**Computed effects of single substitutions in an antibody against an HTH cro/C1-type domain-containing protein**

The target was an HTH cro/C1-type domain-containing protein from Bacillota.

Target sequence: MKTITQELLDGLKNADDIKAFLDLHEQDFLSQSLIDYLNELMNEKNITVAQVAKNSGIGEYVYKIFNGERNAKRDTLVAISFGMHLTFEETQLLLRIAKFAILDSRDRRDGIIIYALTHGLSIFECDDLLNNDNLITLV

Starting antibody, heavy and light variable domains, each numbered sequentially from its first residue: VH: EVQLVESGGGLVQPGGSLRLSCAASGYIKSYFYINWVRQAPGKGLEWMGWIYIGTGKTIYADSVKGRFTFSLDTSKSTAYLQMNSLRAEDTAVYYCARSTRIKGMDYWGQGTLVTVSS VL: DIQMTQSPSSLSASVGDRVTITCKASQNIDMGLAWYQQKPGKAPKALIYSASYLHSGVPYRFSGSGSGTDFTLTISSLQPEDFATYYCQQEFDNLLTFGQGTKVEIK

A model of the two together, with the target as the first chain:
Amino acid sequence: MKTITQELLDGLKNADDIKAFLDLHEQDFLSQSLIDYLNELMNEKNITVAQVAKNSGIGEYVYKIFNGERNAKRDTLVAISFGMHLTFEETQLLLRIAKFAILDSRDRRDGIIIYALTHGLSIFECDDLLNNDNLITLV
Amino acid sequence: EVQLVESGGGLVQPGGSLRLSCAASGYIKSYFYINWVRQAPGKGLEWMGWIYIGTGKTIYADSVKGRFTFSLDTSKSTAYLQMNSLRAEDTAVYYCARSTRIKGMDYWGQGTLVTVSS
Amino acid sequence: DIQMTQSPSSLSASVGDRVTITCKASQNIDMGLAWYQQKPGKAPKALIYSASYLHSGVPYRFSGSGSGTDFTLTISSLQPEDFATYYCQQEFDNLLTFGQGTKVEIK
């Protein structure tokens, strides 16, 4: 009896077309739990991928992350959190699912991000705060 | 493999009622939607609405709101379309289709014909 | 509601032709657009989501492009199995809407 990991490995070794294989096995990859959570959040927030792209400041890259084509960086997931109007708690779970360090209130940069999220600021307003404090912006 | 099978279509008189079924098998997650889409003979596709599998929340197109109801029986992996006060213009092939918010309607049933005629 | 208008309503083409179908949205929908293929007597088949992303198993001769209000489906070299009706559909709003369809017929 094979695990899903062993089945994916065997399939990868024998696949003739990597894009077709990746598309066929989309639900089997570990990024699928991130995609599952993003789908649940979009339904709860009543928002579409196109609306997230419009709100997050990272444009077309959102589509590549949501379809599983690209792995998001931590700051990109934080930008998506603003684009989806996520709570602090939803953002922390999103980061944890993606295996990134969650936002840490004892870190000055993360503290500003937490402040912006919890006060309903846009990502652009958050970046203004970061820039005024001479910290690297999200976008 | 995901499969959707519609059933329950047939001939019905104007003013009558009919319930369609959409039996789903394969990979189904709580964040999926079951959409109902109809197509009148010789016409294009008309989206009728969806039901969210996770909560049973529904959205209806204006053309069917008030007369049609979506429901789920998760124990049977089946979605239902209850059609009331049927009119001649409701004559169509009725499809169910699975979707997510990311990839749209990726799997469709083969459709079931509803004919509303005296 | 977001209205979707396809052009042309129909076209005739030969095997091997490059075919282009356009879809216009009544408002900015970013890249929230899908394309479907339907053959007579069959259910629709998903081709493209998010304007340009191919569904699994869709041949690479199909491509989608555009953003905002103007979108294009291209078949680079038409095959006998591609004679069908094509529909666009917006994925931006919670009330989904289809275009009226474009029929591709053999010349």
């Amino acid at each position: 009896m094979k695990t899903i990991t062993q089945e994916l490995l065997d399939g990868l070794k024998n696949a003739d077309d990597i894009k077709a294989f990746l598309d066929l096995h989309e639900q089997d990859f570990l990024s699928q739990s991130l995609i599952d959570y993003l789908n649940e959040l979009m339904n709860e927030k009543n928002i579409t991928v196109a609306q997230v792209a419009k709100n997050s400041g990272i444009g077309e890259y959102v589509y590549k992350i949501f379809n599983g084509e690209r792995n998001a960086k931590r700051d990109t997931l934080v930008a998506i959190s603003f684009g989806m109007h996520l709570t602090f708690e939803e953002t922390q779970l999103l980061l944890r699912i993606a295996k990134f360090a969650i936002l840490d209130s004892r870190d000055r940069r993360d503290g500003i991000i937490i402040y912006a999220l919890t006060h309903g600021l846009s990502i652009f307003e958050c970046d203004d705060l970061l820039n005024n404090d001479n910290l690297i912006t999200l976008v | 493999e995901v499969q959707l099978v519609e059933s329950g279509g047939g001939l019905v008189q104007p003013g009558g009622s009919l319930r369609l079924s959409c039996a789903a098998s394969g990979y189904i997650k709580s964040y999926f939607y079951i959409n109902w889409v109809r197509q009148a003979p010789g016409k294009g596709l008309e989206w009728m609405g969806w039901i969210y599998i996770g909560t049973g929340k529904t959205i209806y197109a204006d053309s069917v709101k008030g007369r049609f109801t979506f429901s789920l029986d998760t124990s049977k992996s089946t979605a239902y379309l209850q059609m009331n006060s049927l009119r001649a213009e409701d004559t169509a092939v009725y499809y169910c289709a699975r979707s997510t918010r990311i990839k749209g309607m990726d799997y469709w049933g083969q459709g079931t014909l509803v004919t509303v005629s005296s | 509601d977001i209205q979707m208008t396809q052009s042309p309503s129909s076209l005739s083409a030969s095997v091997g032709d490059r075919v282009t179908i356009t879809c216009k949205a009544s408002q900015n929908i970013d890249m929230g657009l899908a394309w479907y293929q339907q053959k007579p007597g069959k259910a629709p088949k998903a081709l493209i989501y998010s304007a340009s992303y191919l569904h699994s198993g869709v041949p690479y001769r199909f491509s989608g492009s555009g953003s905002g209000t103007d979108f294009t489906l291209t078949i680079s070299s038409l095959q006998p199995e591609d004679f069908a009706t094509y529909y666009c559909q917006q994925e931006f709003d919670n009330l989904l809407t289809f275009g009226q369809g474009t029929k591709v017929e053999i010349k």

The complexes were modelled and the effects on binding were predicted from those models; neither was measured.

1. The first variant was compared with the starting antibody, which served as the reference. Relative to it, light phenylalanine 92 to tyrosine was predicted to make the interaction with the target weaker. In the reference, Phe92, in the third light-chain loop (CDR-L3), lay against target Ala50 and Gln51, while its backbone hydrogen-bonded to Thr48 and Gln51. With Tyr92, the model did not settle on a reliable placement, so no replacement contacts can be read. The added polar hydroxyl may have suited this packed site poorly. The reference was unchanged.

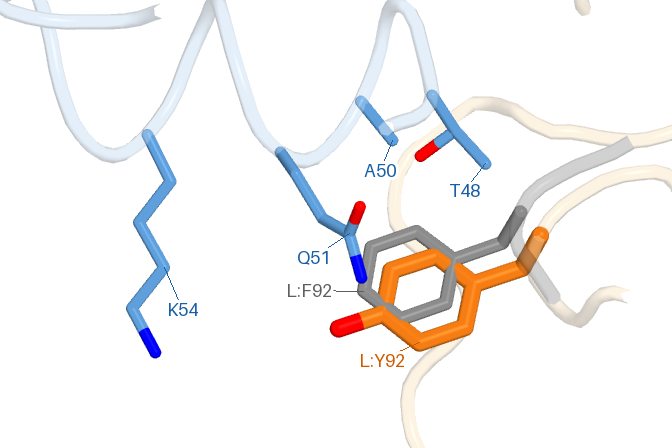
Close-up of light phenylalanine 92 to tyrosine, with the old side chain in gray, the new one in orange and target residues Thr48, Ala50, Gln51 and Lys54 in blue. Each close-up shows one of several predicted models, with close polar atoms joined by dashes; the description keeps to bonds found in a majority of the models.

2. Given heavy isoleucine 102 to phenylalanine, the model would expect diminished binding. Ile102 sat in the third heavy-chain loop (CDR-H3) and packed against target Met42, Val49, Phe66 and Asn67, a largely nonpolar patch. Phe102 was also nonpolar, but the variant's interface was not predicted with confidence. Greasiness alone was evidently not enough; the larger aromatic ring may have fitted less well than the compact aliphatic side chain. Ile102 was retained in the reference.

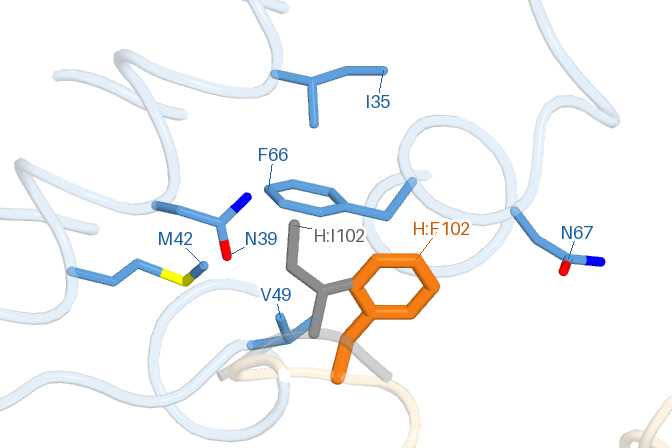
Close-up of heavy isoleucine 102 to phenylalanine, with target residues Ile35, Asn39, Met42, Val49, Phe66 and Asn67.

3. With light tyrosine 53 to tryptophan in the binder, predicted affinity for the target fell. Tyr53, in the second light-chain loop (CDR-L2), had packed against target Tyr63, one aromatic residue beside another. Trp53 kept the aromatic character but was bulkier and lacked the tyrosine hydroxyl, and its modelled position was too uncertain to interpret. Either difference could have contributed to the loss, and the model did not separate them. The reference kept Tyr53.

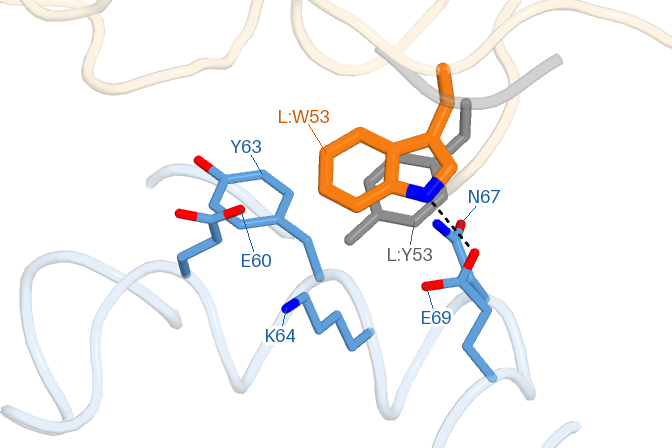
Close-up of light tyrosine 53 to tryptophan, with target residues Glu60, Tyr63, Lys64, Asn67 and Glu69.

4. The heavy tyrosine 27 to serine substitution was predicted to hurt binding. Tyr27 belonged to the first heavy-chain loop (CDR-H1), yet it made no lasting contact with the target in the reference. Ser27 was much smaller and had no aromatic ring, and the resulting complex could not be placed reliably. The contacts therefore do not explain the loss. An indirect effect, through support of the neighbouring loop, is possible but was not shown. The substitution was not carried forward.

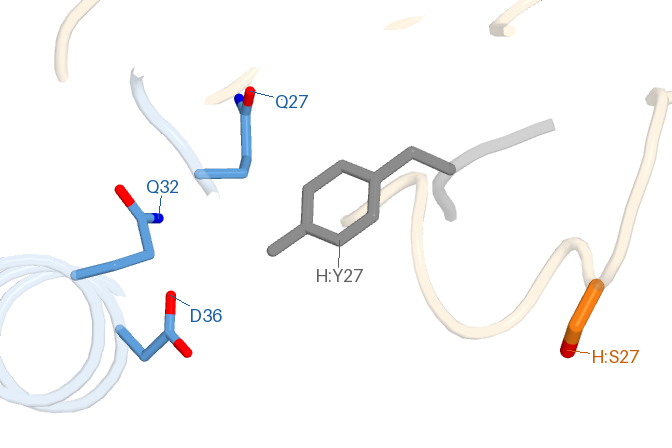
Close-up of heavy tyrosine 27 to serine, with the variant laid onto the earlier design's pose and target residues Gln27, Gln32 and Asp36 drawn.

5. Relative to the reference, light asparagine 94 to histidine was predicted to make the interaction with the target much weaker. Asn94, in CDR-L3, both hydrogen-bonded to and packed against target Asn46, which lies in a loop between helices. This paired one small polar side chain with another. His94 could still form hydrogen bonds in principle, but its ring was larger, and the model gave no dependable arrangement for it. The change in size and shape may have disturbed a close polar pairing. Asn94 stayed in the reference.

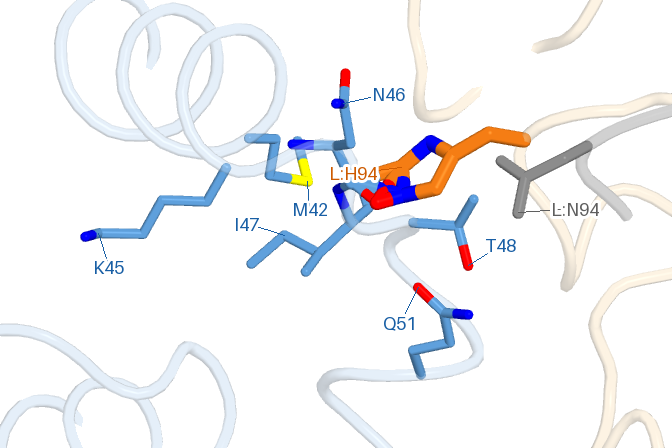
Close-up of light asparagine 94 to histidine, with target residues Met42, Lys45, Asn46, Ile47, Thr48 and Gln51.

6. Given heavy lysine 103 to glycine, the model would expect strongly diminished binding. Lys103 lay in CDR-H3, next to the packed Ile102, but had no steady contact of its own with the target. Gly103 removed the whole side chain, including its positive charge, and left an interface that was not confidently resolved. No lost contact accounts for so large an effect. Glycine's flexibility may have loosened the loop, though this remains an inference. The reference kept Lys103.

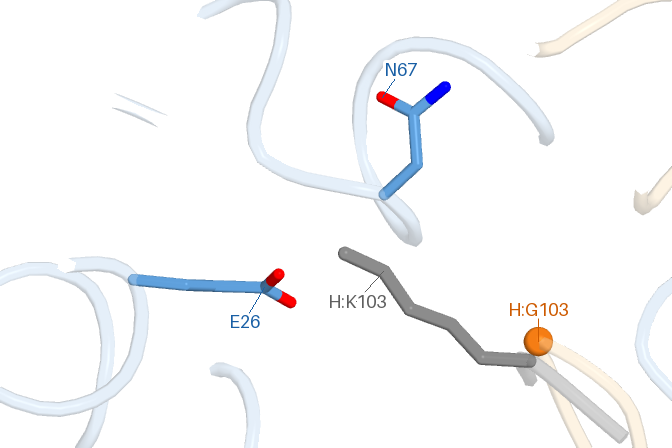
Close-up of heavy lysine 103 to glycine, with the variant laid onto the earlier design's pose and target residues Glu26 and Asn67 drawn.

7. With heavy lysine 103 to asparagine in the binder, predicted affinity for the target fell, though the loss was not as large as with glycine at the same position. Asn103 retained a polar side chain but was shorter and uncharged. Here too the modelled placement was unreliable, and Lys103 had offered no steady target contact to lose. Both replacements removed the lysine's charge and length, so either property might have mattered, but the contacts cannot confirm it. Lys103 again remained in the reference.

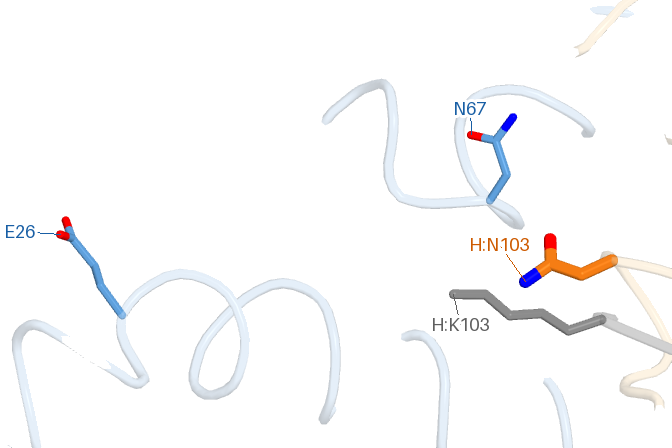
Close-up of heavy lysine 103 to asparagine, with target residues Glu26 and Asn67.

8. The light aspartate 30 to arginine substitution was predicted to hurt binding badly. Asp30, in the first light-chain loop (CDR-L1), hydrogen-bonded to target Tyr63 and packed against it. Arg30 replaced a short, negatively charged side chain with a long, positively charged one, and no trustworthy pose emerged. The reversal of charge may have been unfavourable at this site, although the variant's contacts could not be examined directly. Asp30 was kept.

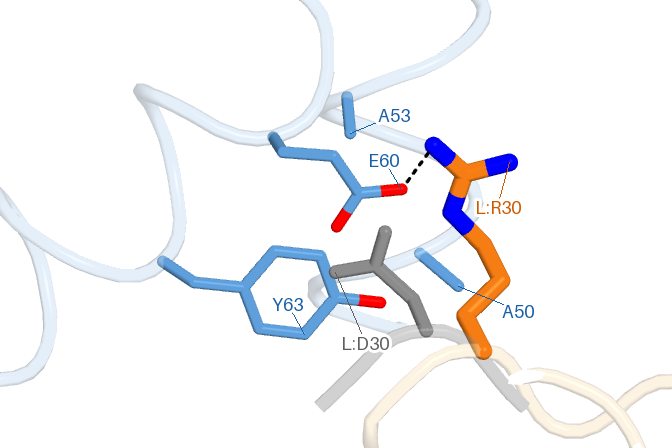
Close-up of light aspartate 30 to arginine, with target residues Ala50, Ala53, Glu60 and Tyr63.

9. Relative to the reference, heavy tyrosine 33 to asparagine was predicted to make the interaction with the target stronger. Tyr33, in CDR-H1, had hydrogen-bonded to target Asn43 and packed against it. Asn33 gave up the packing but kept the hydrogen bond. Elsewhere, the backbone of heavy Tyr31 gained a hydrogen bond to Asn43, and that of heavy Arg101 gained one to Asn39. The smaller amide may have let the heavy chain sit closer to this polar stretch of helix. The variant became the new reference, with Asn33 in place.

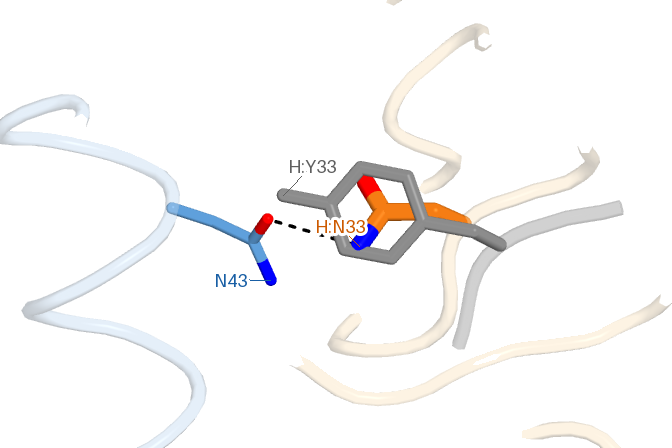
Close-up of heavy tyrosine 33 to asparagine, with target residue Asn43.

10. Given light tyrosine 49 to proline, the model would expect essentially unaltered binding. Tyr49 was a framework residue beside CDR-L2 and packed against target Asn67. Pro49 made no steady contact with the target. Light Ser50 gained a hydrogen bond to Asn67, while light Asp30 lost its hydrogen bond to Tyr63. The local gain and losses may have roughly offset one another. With no predicted advantage, Pro49 was not adopted, and the reference still carried Tyr49.

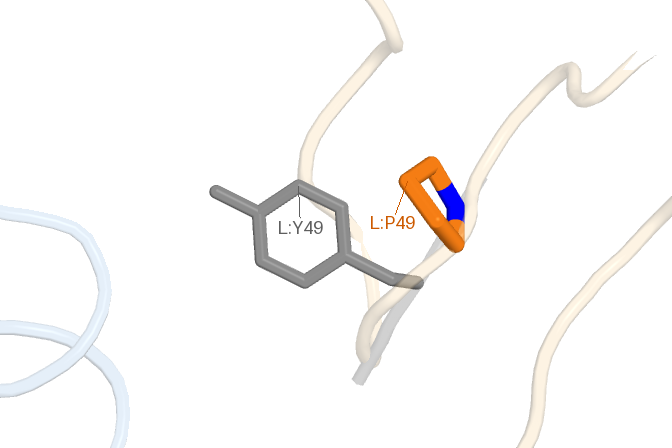
Close-up of light tyrosine 49 to proline, with the old binder laid onto the new pose and no target residue close enough to be drawn.

11. With light glutamate 91 to leucine in the binder, predicted affinity for the target fell sharply. Glu91 was in CDR-L3 but had only a marginal contact with target Thr48. Leu91 exchanged a charged side chain for a nonpolar one, and the model could not position the complex with confidence. The slight original contact does not by itself explain a loss of this size. A greasy side chain may have been poorly suited to the position. Glu91 was retained.

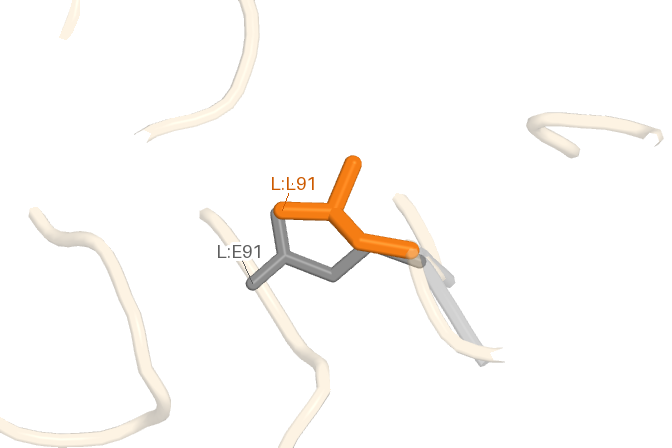
Close-up of light glutamate 91 to leucine, with the variant laid onto the earlier design's pose and no target residue close enough to be drawn.

12. The heavy threonine 100 to aspartate substitution was predicted to help binding greatly. Thr100, in CDR-H3, packed against target Asn39, and Asp100 packed against the same residue. The only other listed difference was a loss: light Met31 no longer packed against Glu60. The contacts therefore do not explain the large gain. Aspartate did bring a negative charge beside a polar asparagine, but no new hydrogen bond or salt bridge was seen. Asp100 joined Asn33 in the new reference.

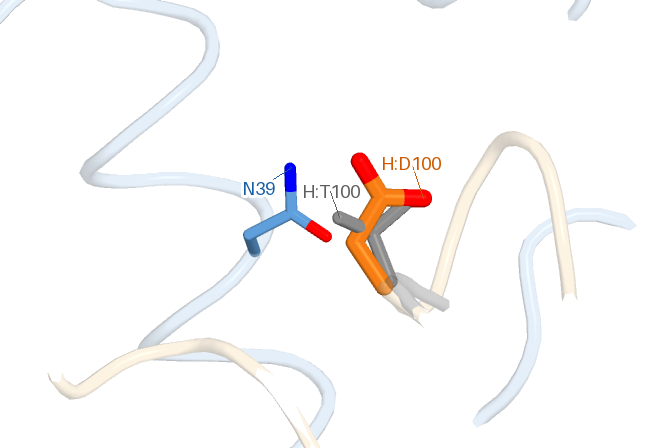
Close-up of heavy threonine 100 to aspartate, with target residue Asn39.

13. Relative to the reference, heavy lysine 57 to asparagine was predicted to make the interaction with the target neither stronger nor weaker. Lys57, in the second heavy-chain loop (CDR-H2), only grazed target Glu44 and Asn46. Asn57 was shorter, lacked the positive charge and made no steady contact. Meanwhile, heavy Arg101 gained a hydrogen bond to Asn46. Because Lys57 had contributed so little contact, its removal plausibly cost little. The reference kept Lys57.

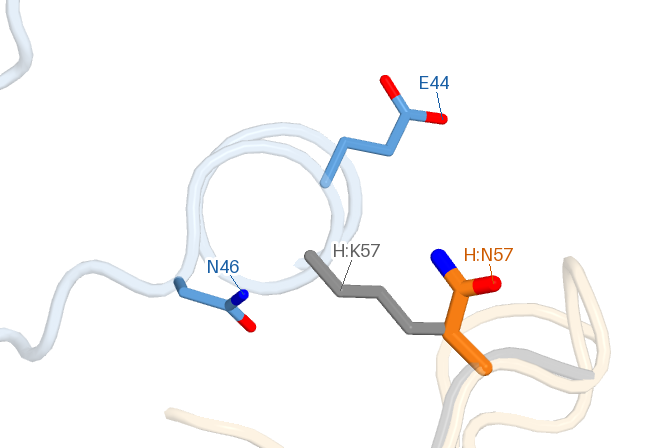
Close-up of heavy lysine 57 to asparagine, with target residues Glu44 and Asn46.

14. Given heavy arginine 101 to asparagine, the model would expect roughly unaltered binding. Arg101, in CDR-H3, packed against target Met42 and Asn43, and its side chain hydrogen-bonded to Asn43 and to the backbone of Ile47. Asn101 kept the packing on Met42 and the bond to Asn43, lost the reach to Ile47, and bonded instead to the backbone of Asn39. The loop's own backbone bond to Asn39 persisted. Heavy Ile102 also gained packing on Asn67, and light Asn94 a hydrogen bond to Asn46. These polar exchanges may have balanced out. Arg101 stayed.

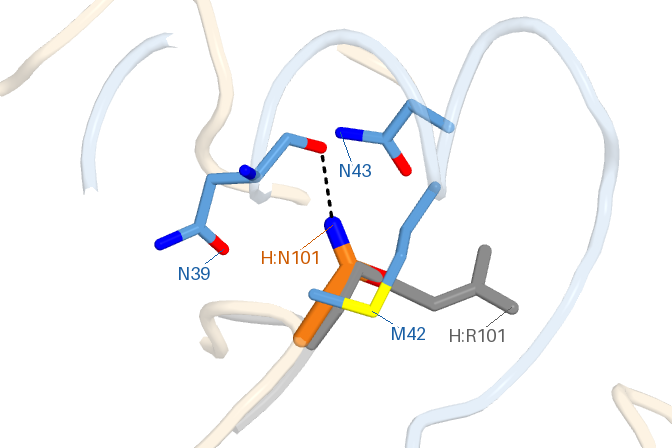
Close-up of heavy arginine 101 to asparagine, with the old binder laid onto the new pose and target residues Asn39, Met42 and Asn43 drawn.

15. With heavy tyrosine 31 to phenylalanine in the binder, predicted affinity for the target held. Tyr31, in CDR-H1, packed against target Asp36, Asn39 and Glu40, hydrogen-bonded to Asp36, and made a backbone hydrogen bond to Asn43. Phe31 lost the bond to Asp36 along with the hydroxyl but preserved the packing and the backbone bond. Light Met31 also regained packing on Glu60. The aromatic ring may have mattered more here than the hydroxyl. The reference nevertheless kept Tyr31.

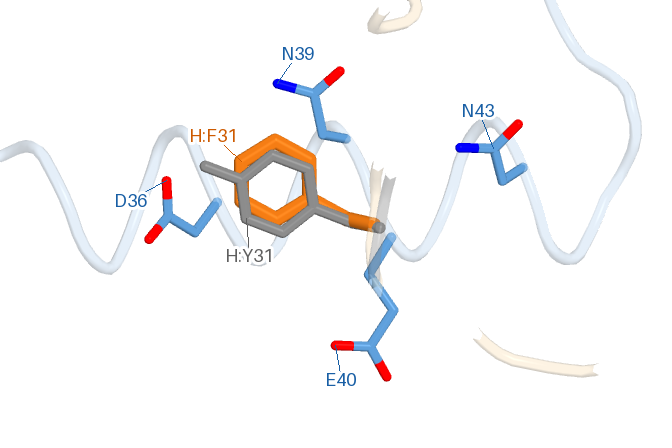
Close-up of heavy tyrosine 31 to phenylalanine, with target residues Asp36, Asn39, Glu40 and Asn43.

16. The light aspartate 30 to tyrosine substitution was predicted to help binding. Asp30 had hydrogen-bonded to and packed against target Tyr63. Tyr30 gave up both contacts and packed instead against Ala50, Ala53, Lys54 and Glu60, spanning two helices. Light Met31 packed against Glu60 again, the backbone of light Gly32 gained a hydrogen bond to Tyr63, and heavy Arg101 gained one to Asn46. The broad, uncharged aromatic side chain probably covered more of this surface than aspartate could. Tyr30 was carried forward with Asn33 and Asp100.

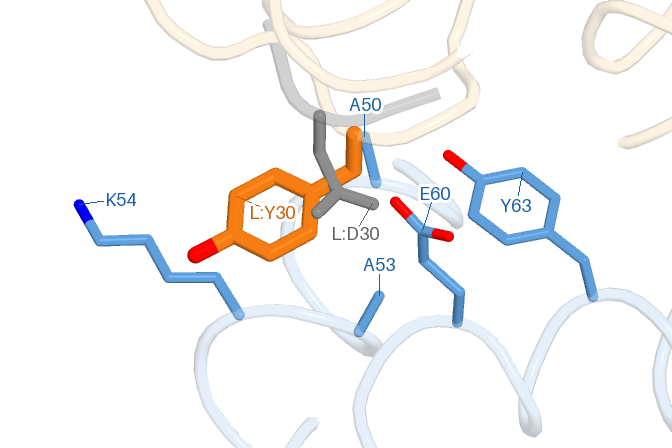
Close-up of light aspartate 30 to tyrosine, with target residues Ala50, Ala53, Lys54, Glu60 and Tyr63.

17. Relative to the reference, light glutamate 91 to serine was predicted to make the interaction with the target neither stronger nor weaker. Glu91 had only faint contact with target Thr48 and Ala50, and Ser91 had the same. The charge was lost, but the side chain remained polar, unlike the leucine tried earlier. A charge therefore appeared unnecessary at this edge of the interface. Glu91 was left in place.

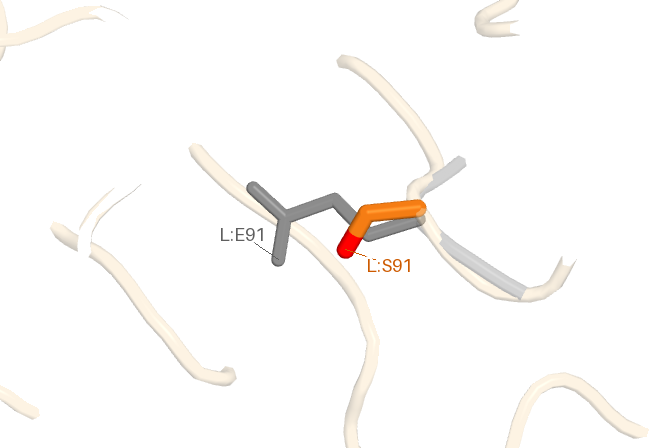
Close-up of light glutamate 91 to serine, with no target residue close enough to be drawn.

The best design overall was the reference that emerged from the sixteenth variant. It combined heavy Asn33, heavy Asp100 and light Tyr30, and was predicted to bind far better than the starting antibody.

Final antibody, heavy and light variable domains: VH: EVQLVESGGGLVQPGGSLRLSCAASGYIKSYFNINWVRQAPGKGLEWMGWIYIGTGKTIYADSVKGRFTFSLDTSKSTAYLQMNSLRAEDTAVYYCARSDRIKGMDYWGQGTLVTVSS VL: DIQMTQSPSSLSASVGDRVTITCKASQNIYMGLAWYQQKPGKAPKALIYSASYLHSGVPYRFSGSGSGTDFTLTISSLQPEDFATYYCQQEFDNLLTFGQGTKVEIK

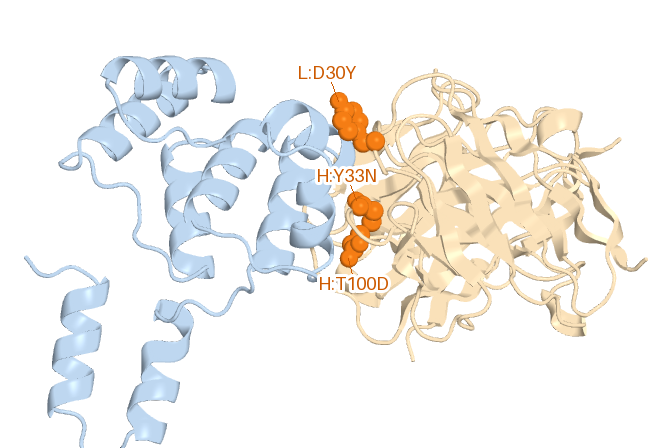
The whole final complex, with the target in pale blue, the binder in pale orange and the side chains that differ from the start shown as orange spheres.

Taken together, the predictions favored a heavy chain that met the polar helix face around target Asp36, Asn39 and Asn43 with modest polar groups and one aromatic side chain. At heavy 33, asparagine was preferred to tyrosine. At heavy 31, an aromatic ring sufficed with or without its hydroxyl. At heavy 100, aspartate was strongly preferred to threonine, for reasons the contacts did not reveal. Heavy 101 accepted either arginine or asparagine, both of which hydrogen-bonded to Asn43. Beside it, the nonpolar patch formed by Met42, Val49 and Phe66 favored isoleucine at heavy 102 over the larger phenylalanine.

For the light chain, the predictions favored a broad, uncharged aromatic at position 30, over target Ala50, Ala53, Lys54 and Glu60; aspartate was poorer there, and arginine much poorer than aspartate. They also favored keeping phenylalanine at 92, tyrosine at 53 and asparagine at 94, where even related side chains were predicted to weaken binding. Light 91 tolerated serine but not leucine, which argues for avoiding a greasy side chain there, though the two were tested in different references.

Contact alone was an incomplete guide. Heavy Tyr27 and Lys103 barely engaged the target, yet replacing either was predicted to be harmful, so both are best left alone. Heavy 57 and light 49 were more forgiving, at least toward the single replacement tried at each.